# Mutating a minibinder against a Spo0A homolog

The target is the stage 0 sporulation protein A homolog from Eubacteriales, or possibly one domain of it.

Target sequence: MMKMIAVDNRPDRLTELADCLRRAFPEAEIEAFIDPGLAVQYSFKNQVDIAFTEHSMRRLDGIQVAEGIHFFRPETMIYLLTDAGVPVRKVTHKEVAGSFTRPLDAADIRKKVLYDHELWERKLRAKHTFFPSNTRSRRSEL

Starting minibinder: QREYRQNGEDPKDREILELWLDYIREAKKLKKRLKENGSESAYKKLRAAYERFKEKIKALLKAQ

Modelled complex:
């Protein structure tokens, strides 16, 4: 079962995101975080398959959340959320799979995420073929 | 359910988060200088800060 987190320091937007994700992925386990630091901390010990984070937050922004999650969980797919009319930066970050613009549409999110997840799994399989098993020697220490 | 996630129940997890936050604060300052003037000194310092953060994490995870 897929495990997702939702991050936004505004309660109204976080509720909207969580509700949208429940509609898009009714079988997924979804954890919601007001505090972006606690979201990064959650990823230290907990599996996170996909993360959705607001881009603009004051203490830690969405890019910093993505960097933090990616450091501890490089396999996690991460999406940024932005408001309509806000310019979308074209700079690609290796930690970020993509973005969604509000208003959120459950069908659009489901379609893009499922497509991206298929490509993501192919990249992980190719990485295993190219890098032998001894690259896994320290798995239990984290 | 959310209450458990807010408390960082393992003291080591709290320490890891604080190391991450320290790195982020330093990185934010250095990234701002890079954006403003393209400083090679700021770029080198940013790389060094990341490496120090990684070493601190390694040391913390080894300390049992």
């Amino acid at each position: 079962m897929m495990k997702m987190i939702a991050v936004d320091n505004r309660p109204d937007r976080l509720t909207e995101l969580a509700d949208c994700l429940r509609r898009a992925f009714p079988e997924a386990e979804i954890e919601a975080f007001i505090d972006p630091g606690l979201a990064v901390q959650y990823s230290f010990k907990n599996q996170v398959d996909i993360a959705f984070t607001e881009h603009s937050m004051r203490r830690l922004d969405g890019i910093q959340v993505a960097e933090g999650i990616h450091f501890f969980r490089p396999e996690t797919m991460i999406y940024l959320l932005t408001d309509a009319g806000v310019p979308v930066r074209k700079v690609t970050h290796k930690e970020v799979a993509g973005s969604f613009t509000r208003p959120l549409d459950a069908a659009d999110i489901r379609k893009k995420v499922l497509y991206d997840h298929e490509l993501w799994e192919r990249k992980l399989r190719a990485k295993h073929t190219f890098f032998p098993s001894n690259t896994r020697s320290r798995r239990s220490e984290l | 359910q959310r209450e458990y996630r807010q408390n960082g129940e393992d003291p080591k997890d709290r320490e890891i988060l604080e190391l991450w936050l320290d790195y982020i604060r330093e990185a934010k300052k250095l990234k701002k200088r890079l954006k403003e003037n393209g400083s090679e000194s700021a770029y080198k310092k940013l790389r060094a800060a990341y490496e120090r953060f990684k070493e601190k994490i390694k040391a913390l995870l080894k300390a049992q």

All structures and effects on binding here are computed from predicted interfaces rather than measured.

## Trial 1: R2E/L17V

It would seem that R2E/L17V leaves predicted affinity lower than in the parent (the best design so far, here the starting one). The mutations reverse a charge in the binder's N-terminal loop and shorten a hydrophobic side chain in helix 1. Neither design docks confidently, so contacts cannot explain the drop, and the parent stays.

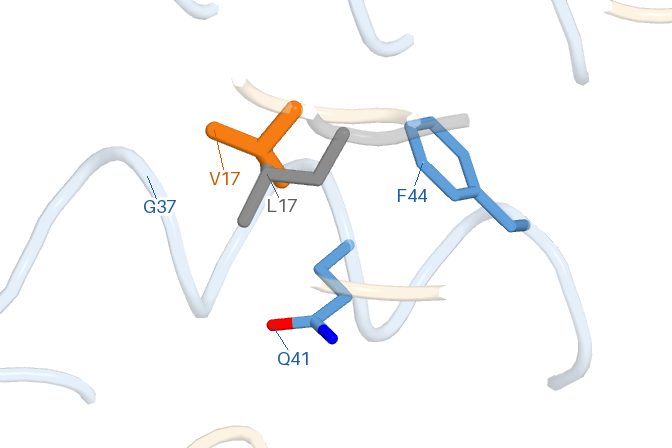
L17V near target Gly37, Gln41 and Phe44, with the old side chain gray, the new one orange and target residues blue. The close-ups each come from a single predicted structure, whose polar contacts are dashed; the text follows the consensus of the predictions, so the two can differ.

## Trial 2: D13E/I16L

D13E/I16L, compared with the parent, is predicted to reduce affinity. Both helix 1 changes are conservative, lengthening an acid and moving a hydrophobic branch point. There is still no reliable pose to interpret, and neither is kept.

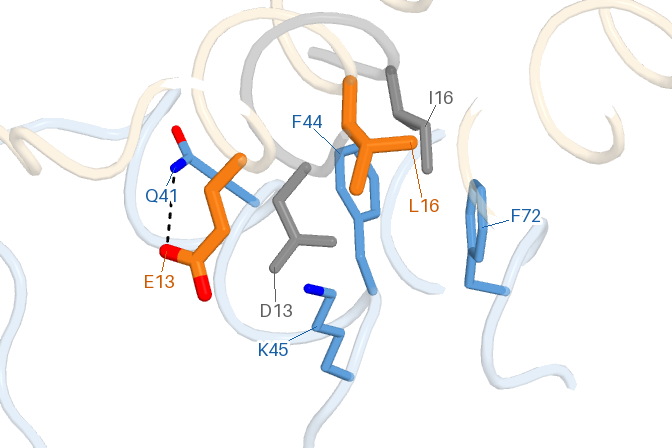
D13E/I16L with target Gln41, Phe44, Lys45 and Phe72.

## Trial 3: K31R

Relative to the parent, K31R probably binds about the same in the model. The swap preserves a positive charge in helix 1 and leaves the binder's placement uncertain. Lys31 stays.

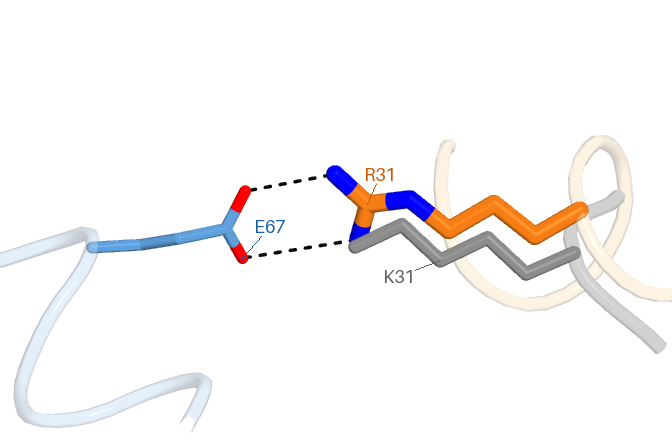
K31R beside target Glu67.

## Trial 4: W20F

Predicted affinity for the W20F variant goes up sharply. With Trp20 in helix 1, the binder has no dependable pose. With Phe20 it docks, and the ring rests against target Val40, Leu60 and Gly68.

Glycine has no side chain, so Gly68 presumably leaves a hollow beside the two aliphatic residues. A phenyl ring may fit there where the larger indole cannot. As the only mutation, W20F earns the credit, and the variant becomes the parent.

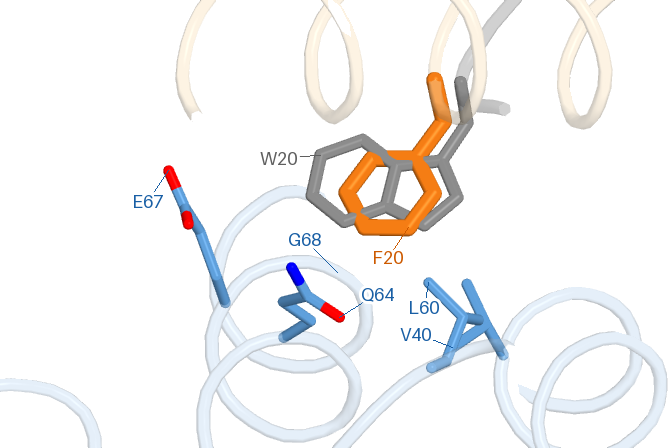
W20F among target Val40, Leu60, Gln64, Glu67 and Gly68.

## Trial 5: R5E/L21Q

In the prediction, R5E/L21Q appears to compromise binding severely. The parent's loop residue Arg5 lies against target Glu31, Phe33 and Tyr42, while Leu21 in helix 1 covers target Leu60. The variant no longer settles into a trustworthy pose.

Glu5 could be repelled by target Glu31, and polar Gln21 is likely a poorer partner for a leucine. Either could be responsible, and both are discarded.

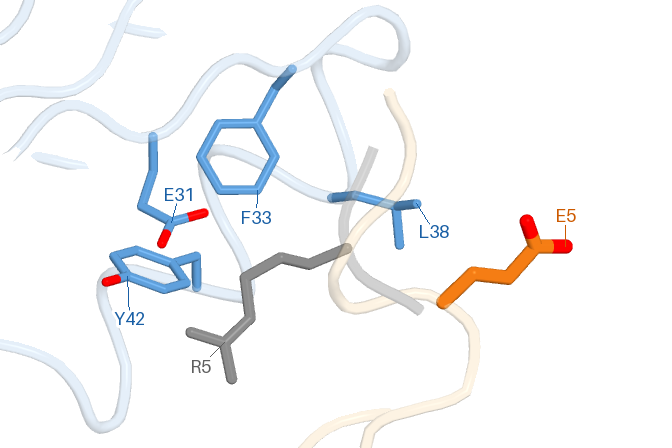
R5E with target Glu31, Phe33, Leu38 and Tyr42, the variant overlaid on the parent's pose.

## Trial 6: Y50F/K54G

Here Y50F/K54G lowers predicted binding. Binder Tyr50 and Lys54, in helix 2, both lean on target Phe71. Phe50 keeps that contact, but Gly54 only grazes the ring, and binder Tyr23 loses its hydrogen bond to target Glu67.

Glycine removes lysine's long aliphatic stem and tends to destabilize helices, which makes it the likelier culprit, though it is not tested alone. The parent stands.

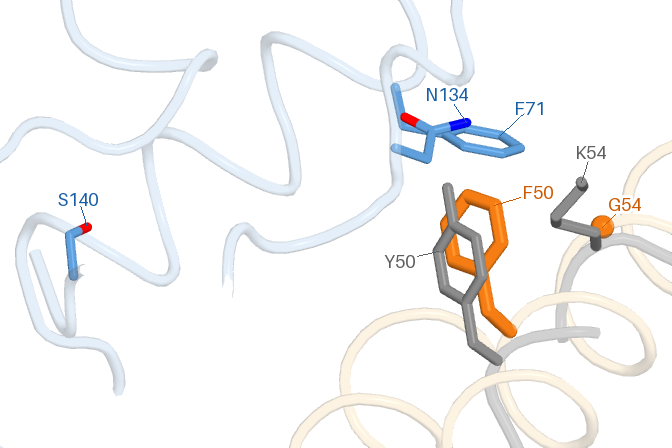
Y50F/K54G with target Phe71, Asn134 and Ser140.

## Trial 7: Q6K/L61K

It would seem that Q6K/L61K leaves modelled affinity higher. Neither binder position, 6 in the loop or 61 in helix 2, touches the target consistently before or after. What changes is a new backbone hydrogen bond between binder Asn7 and target Gln41.

The effect may be indirect, perhaps through a small rearrangement of the loop, and the contacts don't say which lysine matters. Both are carried forward.

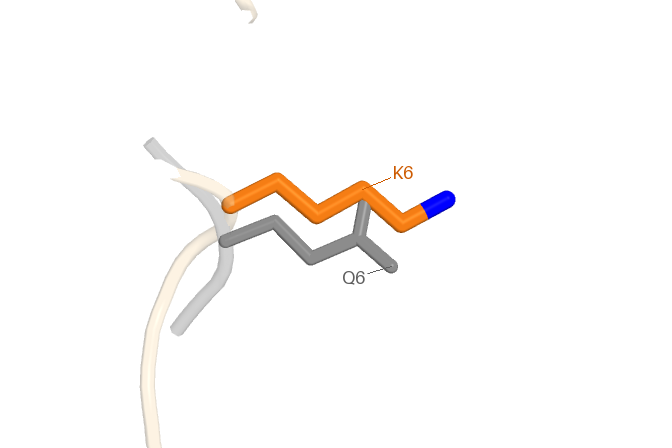
Q6K, with no target residue near enough to draw.

## Trial 8: D13W/I16R

D13W/I16R, compared with the parent, is predicted to reduce affinity greatly. In the parent's helix 1, Asp13 sits against target Gln41, Phe44 and Lys45 and forms a salt bridge with that lysine. Binder Ile16 nestles against target Phe44 and Phe72. The variant cannot be placed with confidence.

Tryptophan gives up the charge pairing and adds bulk, while arginine brings a charge to a hydrophobic patch. Both plausibly hurt, and neither is kept.

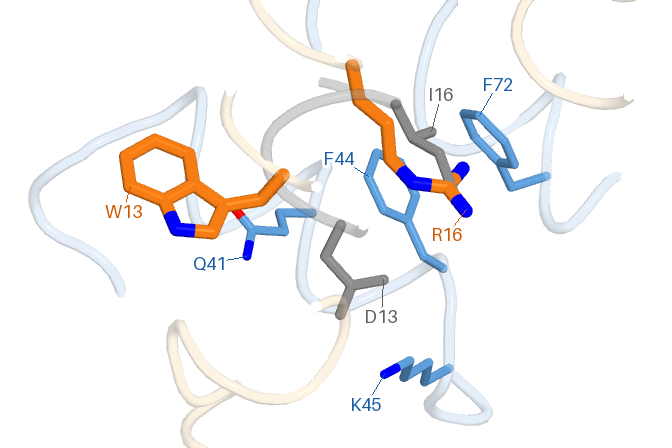
D13W/I16R with target Gln41, Phe44, Lys45 and Phe72, the variant overlaid on the parent's pose.

## Trial 9: K6Y/F53Y

Relative to the parent, K6Y/F53Y probably binds far worse, going by the model. Unlike Lys6, binder Tyr6 reaches target Phe33, Gln41 and Tyr42 and hydrogen bonds to the Gln41 backbone. In helix 2, Tyr53 meets target Phe71 just as Phe53 does.

Meanwhile, the backbone hydrogen bond to target Gln41 moves from binder Asn7 to Gly8, and binder Asp13 comes away from target Phe44. Tyr6 may pull the loop out of position, or the Tyr53 hydroxyl may be poorly accommodated. Added contacts evidently don't guarantee a better prediction, and the parent stays.

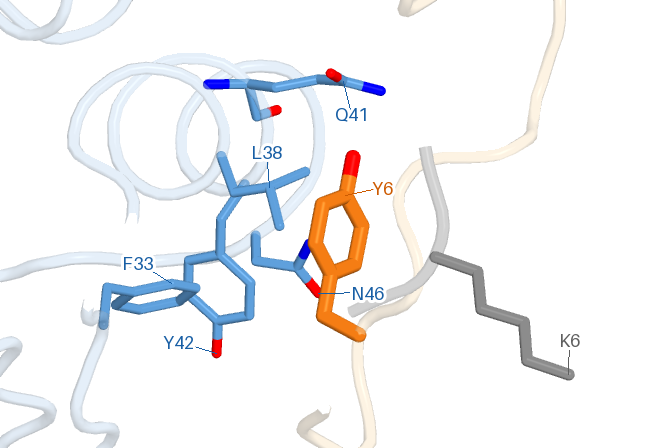
K6Y with target Phe33, Leu38, Gln41, Tyr42 and Asn46, the parent overlaid on the variant's pose.

## Trial 10: G8S/I24Q

Predicted affinity for the G8S/I24Q variant goes up. Binder Gly8 has no lasting contact, whereas Ser8 lies against target Gln41 and makes a backbone hydrogen bond with it. Binder Asp13 also gains a backbone hydrogen bond to Gln41, while Asn7 loses its own.

In helix 1, Ile24 only rests on target Gln64. Gln24 keeps that contact, reaches target Leu60, and hydrogen bonds to target Gln64 and Glu67. An amide seems well suited to this polar rim, and serine may steady the loop. Their contributions can't be separated, and both join the parent.

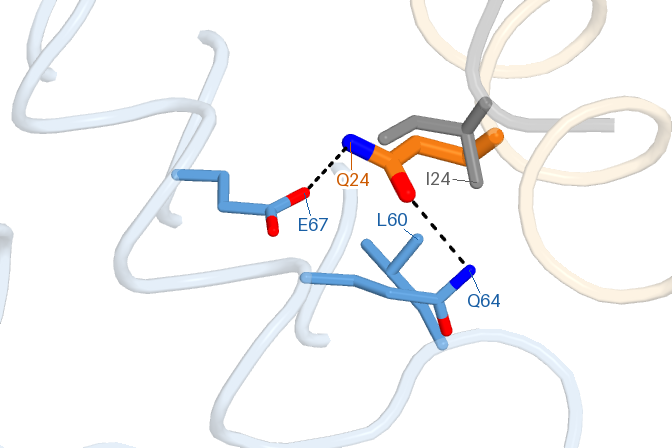
I24Q with target Leu60, Gln64 and Glu67.

## Trial 11: I16V/L17E

By the calculation, I16V/L17E appears to compromise binding badly. In the parent, Ile16 touches target Phe44 and Phe72, and Leu17 lies across target Gly37, Gln41 and Phe44. The variant has no convincing pose.

Valine shortens the reach toward the aromatic rings, and glutamate puts a charge on a largely nonpolar surface. Valine at 17 was also part of an unfavorable pair in trial 1, so leucine's size may matter as well as its hydrophobicity. Both mutations are dropped.

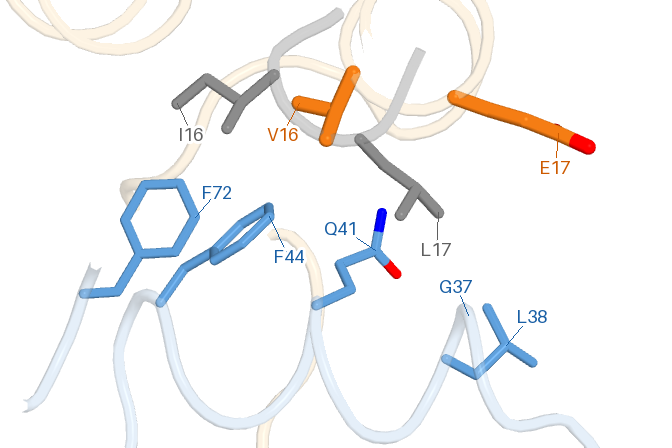
I16V/L17E with target Gly37, Leu38, Gln41, Phe44 and Phe72, the variant overlaid on the parent's pose.

## Trial 12: K54L/K61I

Here K54L/K61I lowers predicted binding by a wide margin. In helix 2, Leu54 still contacts target Phe71, while Ile61 loses the faint touch that Lys61 has with target Phe72 in this parent.

The pose also shifts. Binder Tyr4, Leu17 and Phe20 pick up target Ala32, Val40 and Glu67, respectively. However, binder Asn7 leaves target Leu38, and both Asn7 and Ser8 lose their hydrogen bonds to target Gln41. A greasier helix 2 may favor a placement that disrupts the loop's hold. The lysines stay.

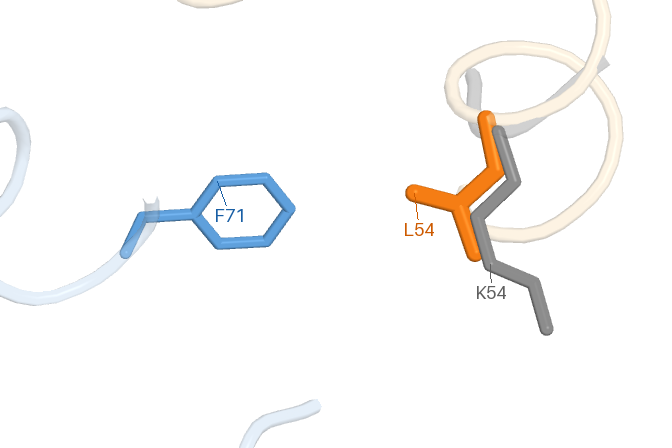
K54L beside target Phe71, the parent overlaid on the variant's pose.

## Trial 13: N7Q/I16M

It would seem that N7Q/I16M leaves computed affinity higher. Like Asn7, binder Gln7 lies on target Leu38 and hydrogen bonds to target Gln41. Binder Met16 keeps the contact with target Phe44 but gives up Phe72, and binder Tyr4 now rests on target Ala32.

The contacts only partly explain the gain. The longer amide may let the loop sit more comfortably, or flexible methionine may adapt to Phe44 better than the branched side chains tried. The pair is carried forward.

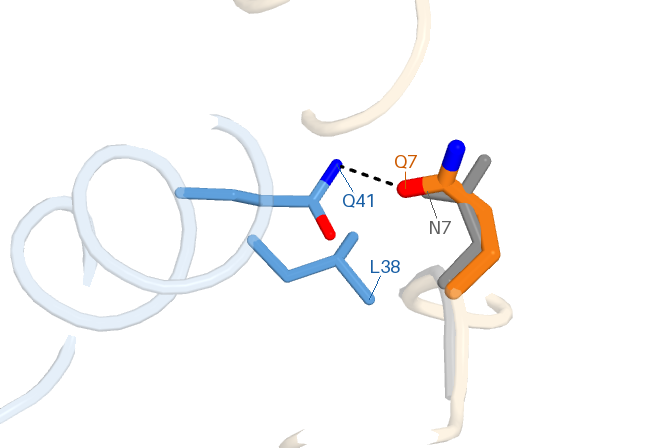
N7Q with target Leu38 and Gln41.

## Trial 14: Q1N/K62A

Q1N/K62A, compared with the parent, is predicted to roughly preserve affinity. These positions, at the binder's N-terminus and near the end of helix 2, have no persistent target contact in either design. Binder Tyr4 slips off target Ala32 at little apparent cost. The parent is retained.

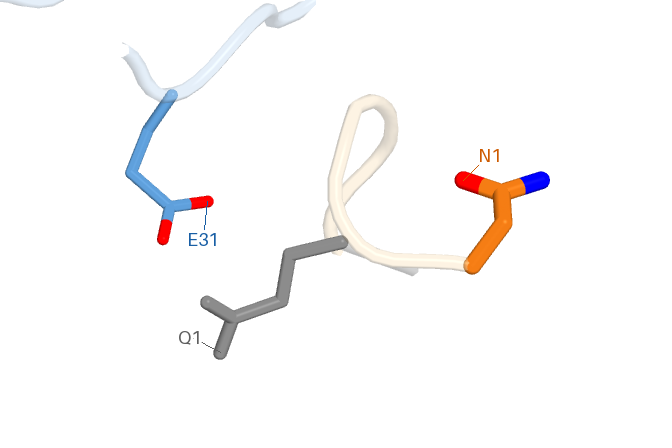
Q1N near target Glu31.

## Trial 15: Q1N/E3D

Relative to the parent, Q1N/E3D probably binds about equally well in the model. Binder position 1 again stays clear of the target, and Asp3 merely brushes target Ala32, where Glu3 has no regular contact. The tip of the loop seems tolerant of conservative changes, and the parent stays.

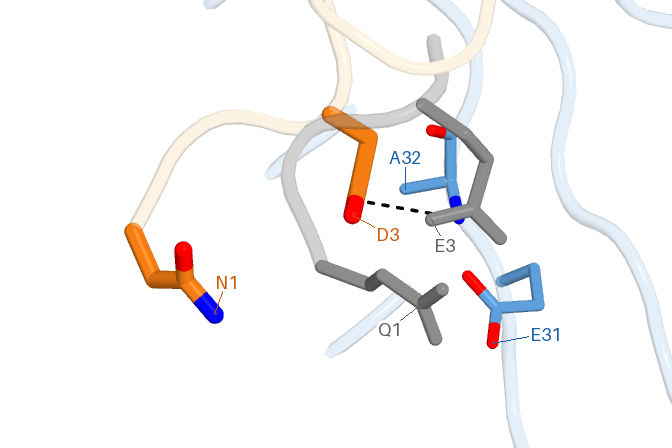
Q1N/E3D with target Glu31 and Ala32, the parent overlaid on the variant's pose.

## Trial 16: F20H/Q24Y

Predicted affinity for the F20H/Q24Y variant goes down steeply. The parent's Phe20 sits on target Val40, Leu60 and Gly68, and its Gln24 hydrogen bonds to target Gln64 and Glu67. The variant loses any well-defined pose.

Histidine is probably too polar for the hollow that phenylalanine fills, and bulky tyrosine is unlikely to reproduce the amide's hydrogen bonds. Either could cause the drop, and neither is kept.

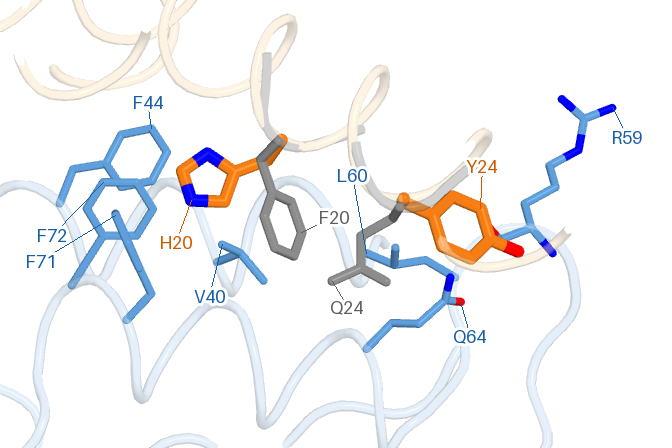
F20H/Q24Y with target Val40, Phe44, Arg59, Leu60, Gln64, Phe71 and Phe72, the variant overlaid on the parent's pose.

## What this target wants

The best design comes from trial 13 and carries Q6K/N7Q/G8S/I16M/W20F/I24Q/L61K. It has a confidently modelled interface and is predicted to bind far better than the start.

Final minibinder: QREYRKQSEDPKDREMLELFLDYQREAKKLKKRLKENGSESAYKKLRAAYERFKEKIKALKKAQ

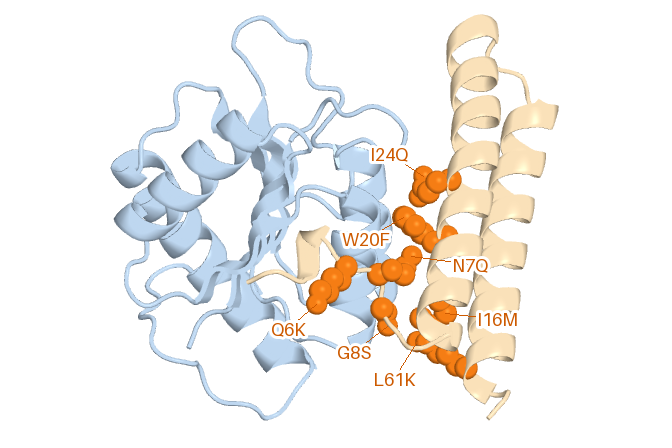
The final complex, with the target pale blue, the binder pale orange and side chains that differ from the start as orange spheres.

The predictions favor a hydrophobic stripe on binder helix 1. The clearest preference is for Phe20, rather than tryptophan, against target Val40, Leu60 and Gly68. Around it, binder Met16 and Leu17 cover target Phe44, and Leu21 covers target Leu60. Helix 2 lays Tyr50, Phe53, Lys54 and Ile57 against target Phe71, with Ile57 also reaching Phe72.

At the edges, the models favor complementary polar groups. Binder Gln7, Ser8 and Asp13 hydrogen bond to target Gln41, and Asp10 and Asp13 pair with target Lys45. Binder Gln24 hydrogen bonds to target Gln64 and Glu67, and Lys31 forms a salt bridge with Glu67. Binder Lys35 remains near target Arg89, an untested like-charge pairing.

The predictions argue against charged or polar residues at binder positions 16, 17, 20 and 21, bulky aromatics at 13 or 24, glycine at 54, and trading the helix 2 lysines for hydrophobic residues. These cautions all come from paired mutations, so they are less certain than the preference for Phe20.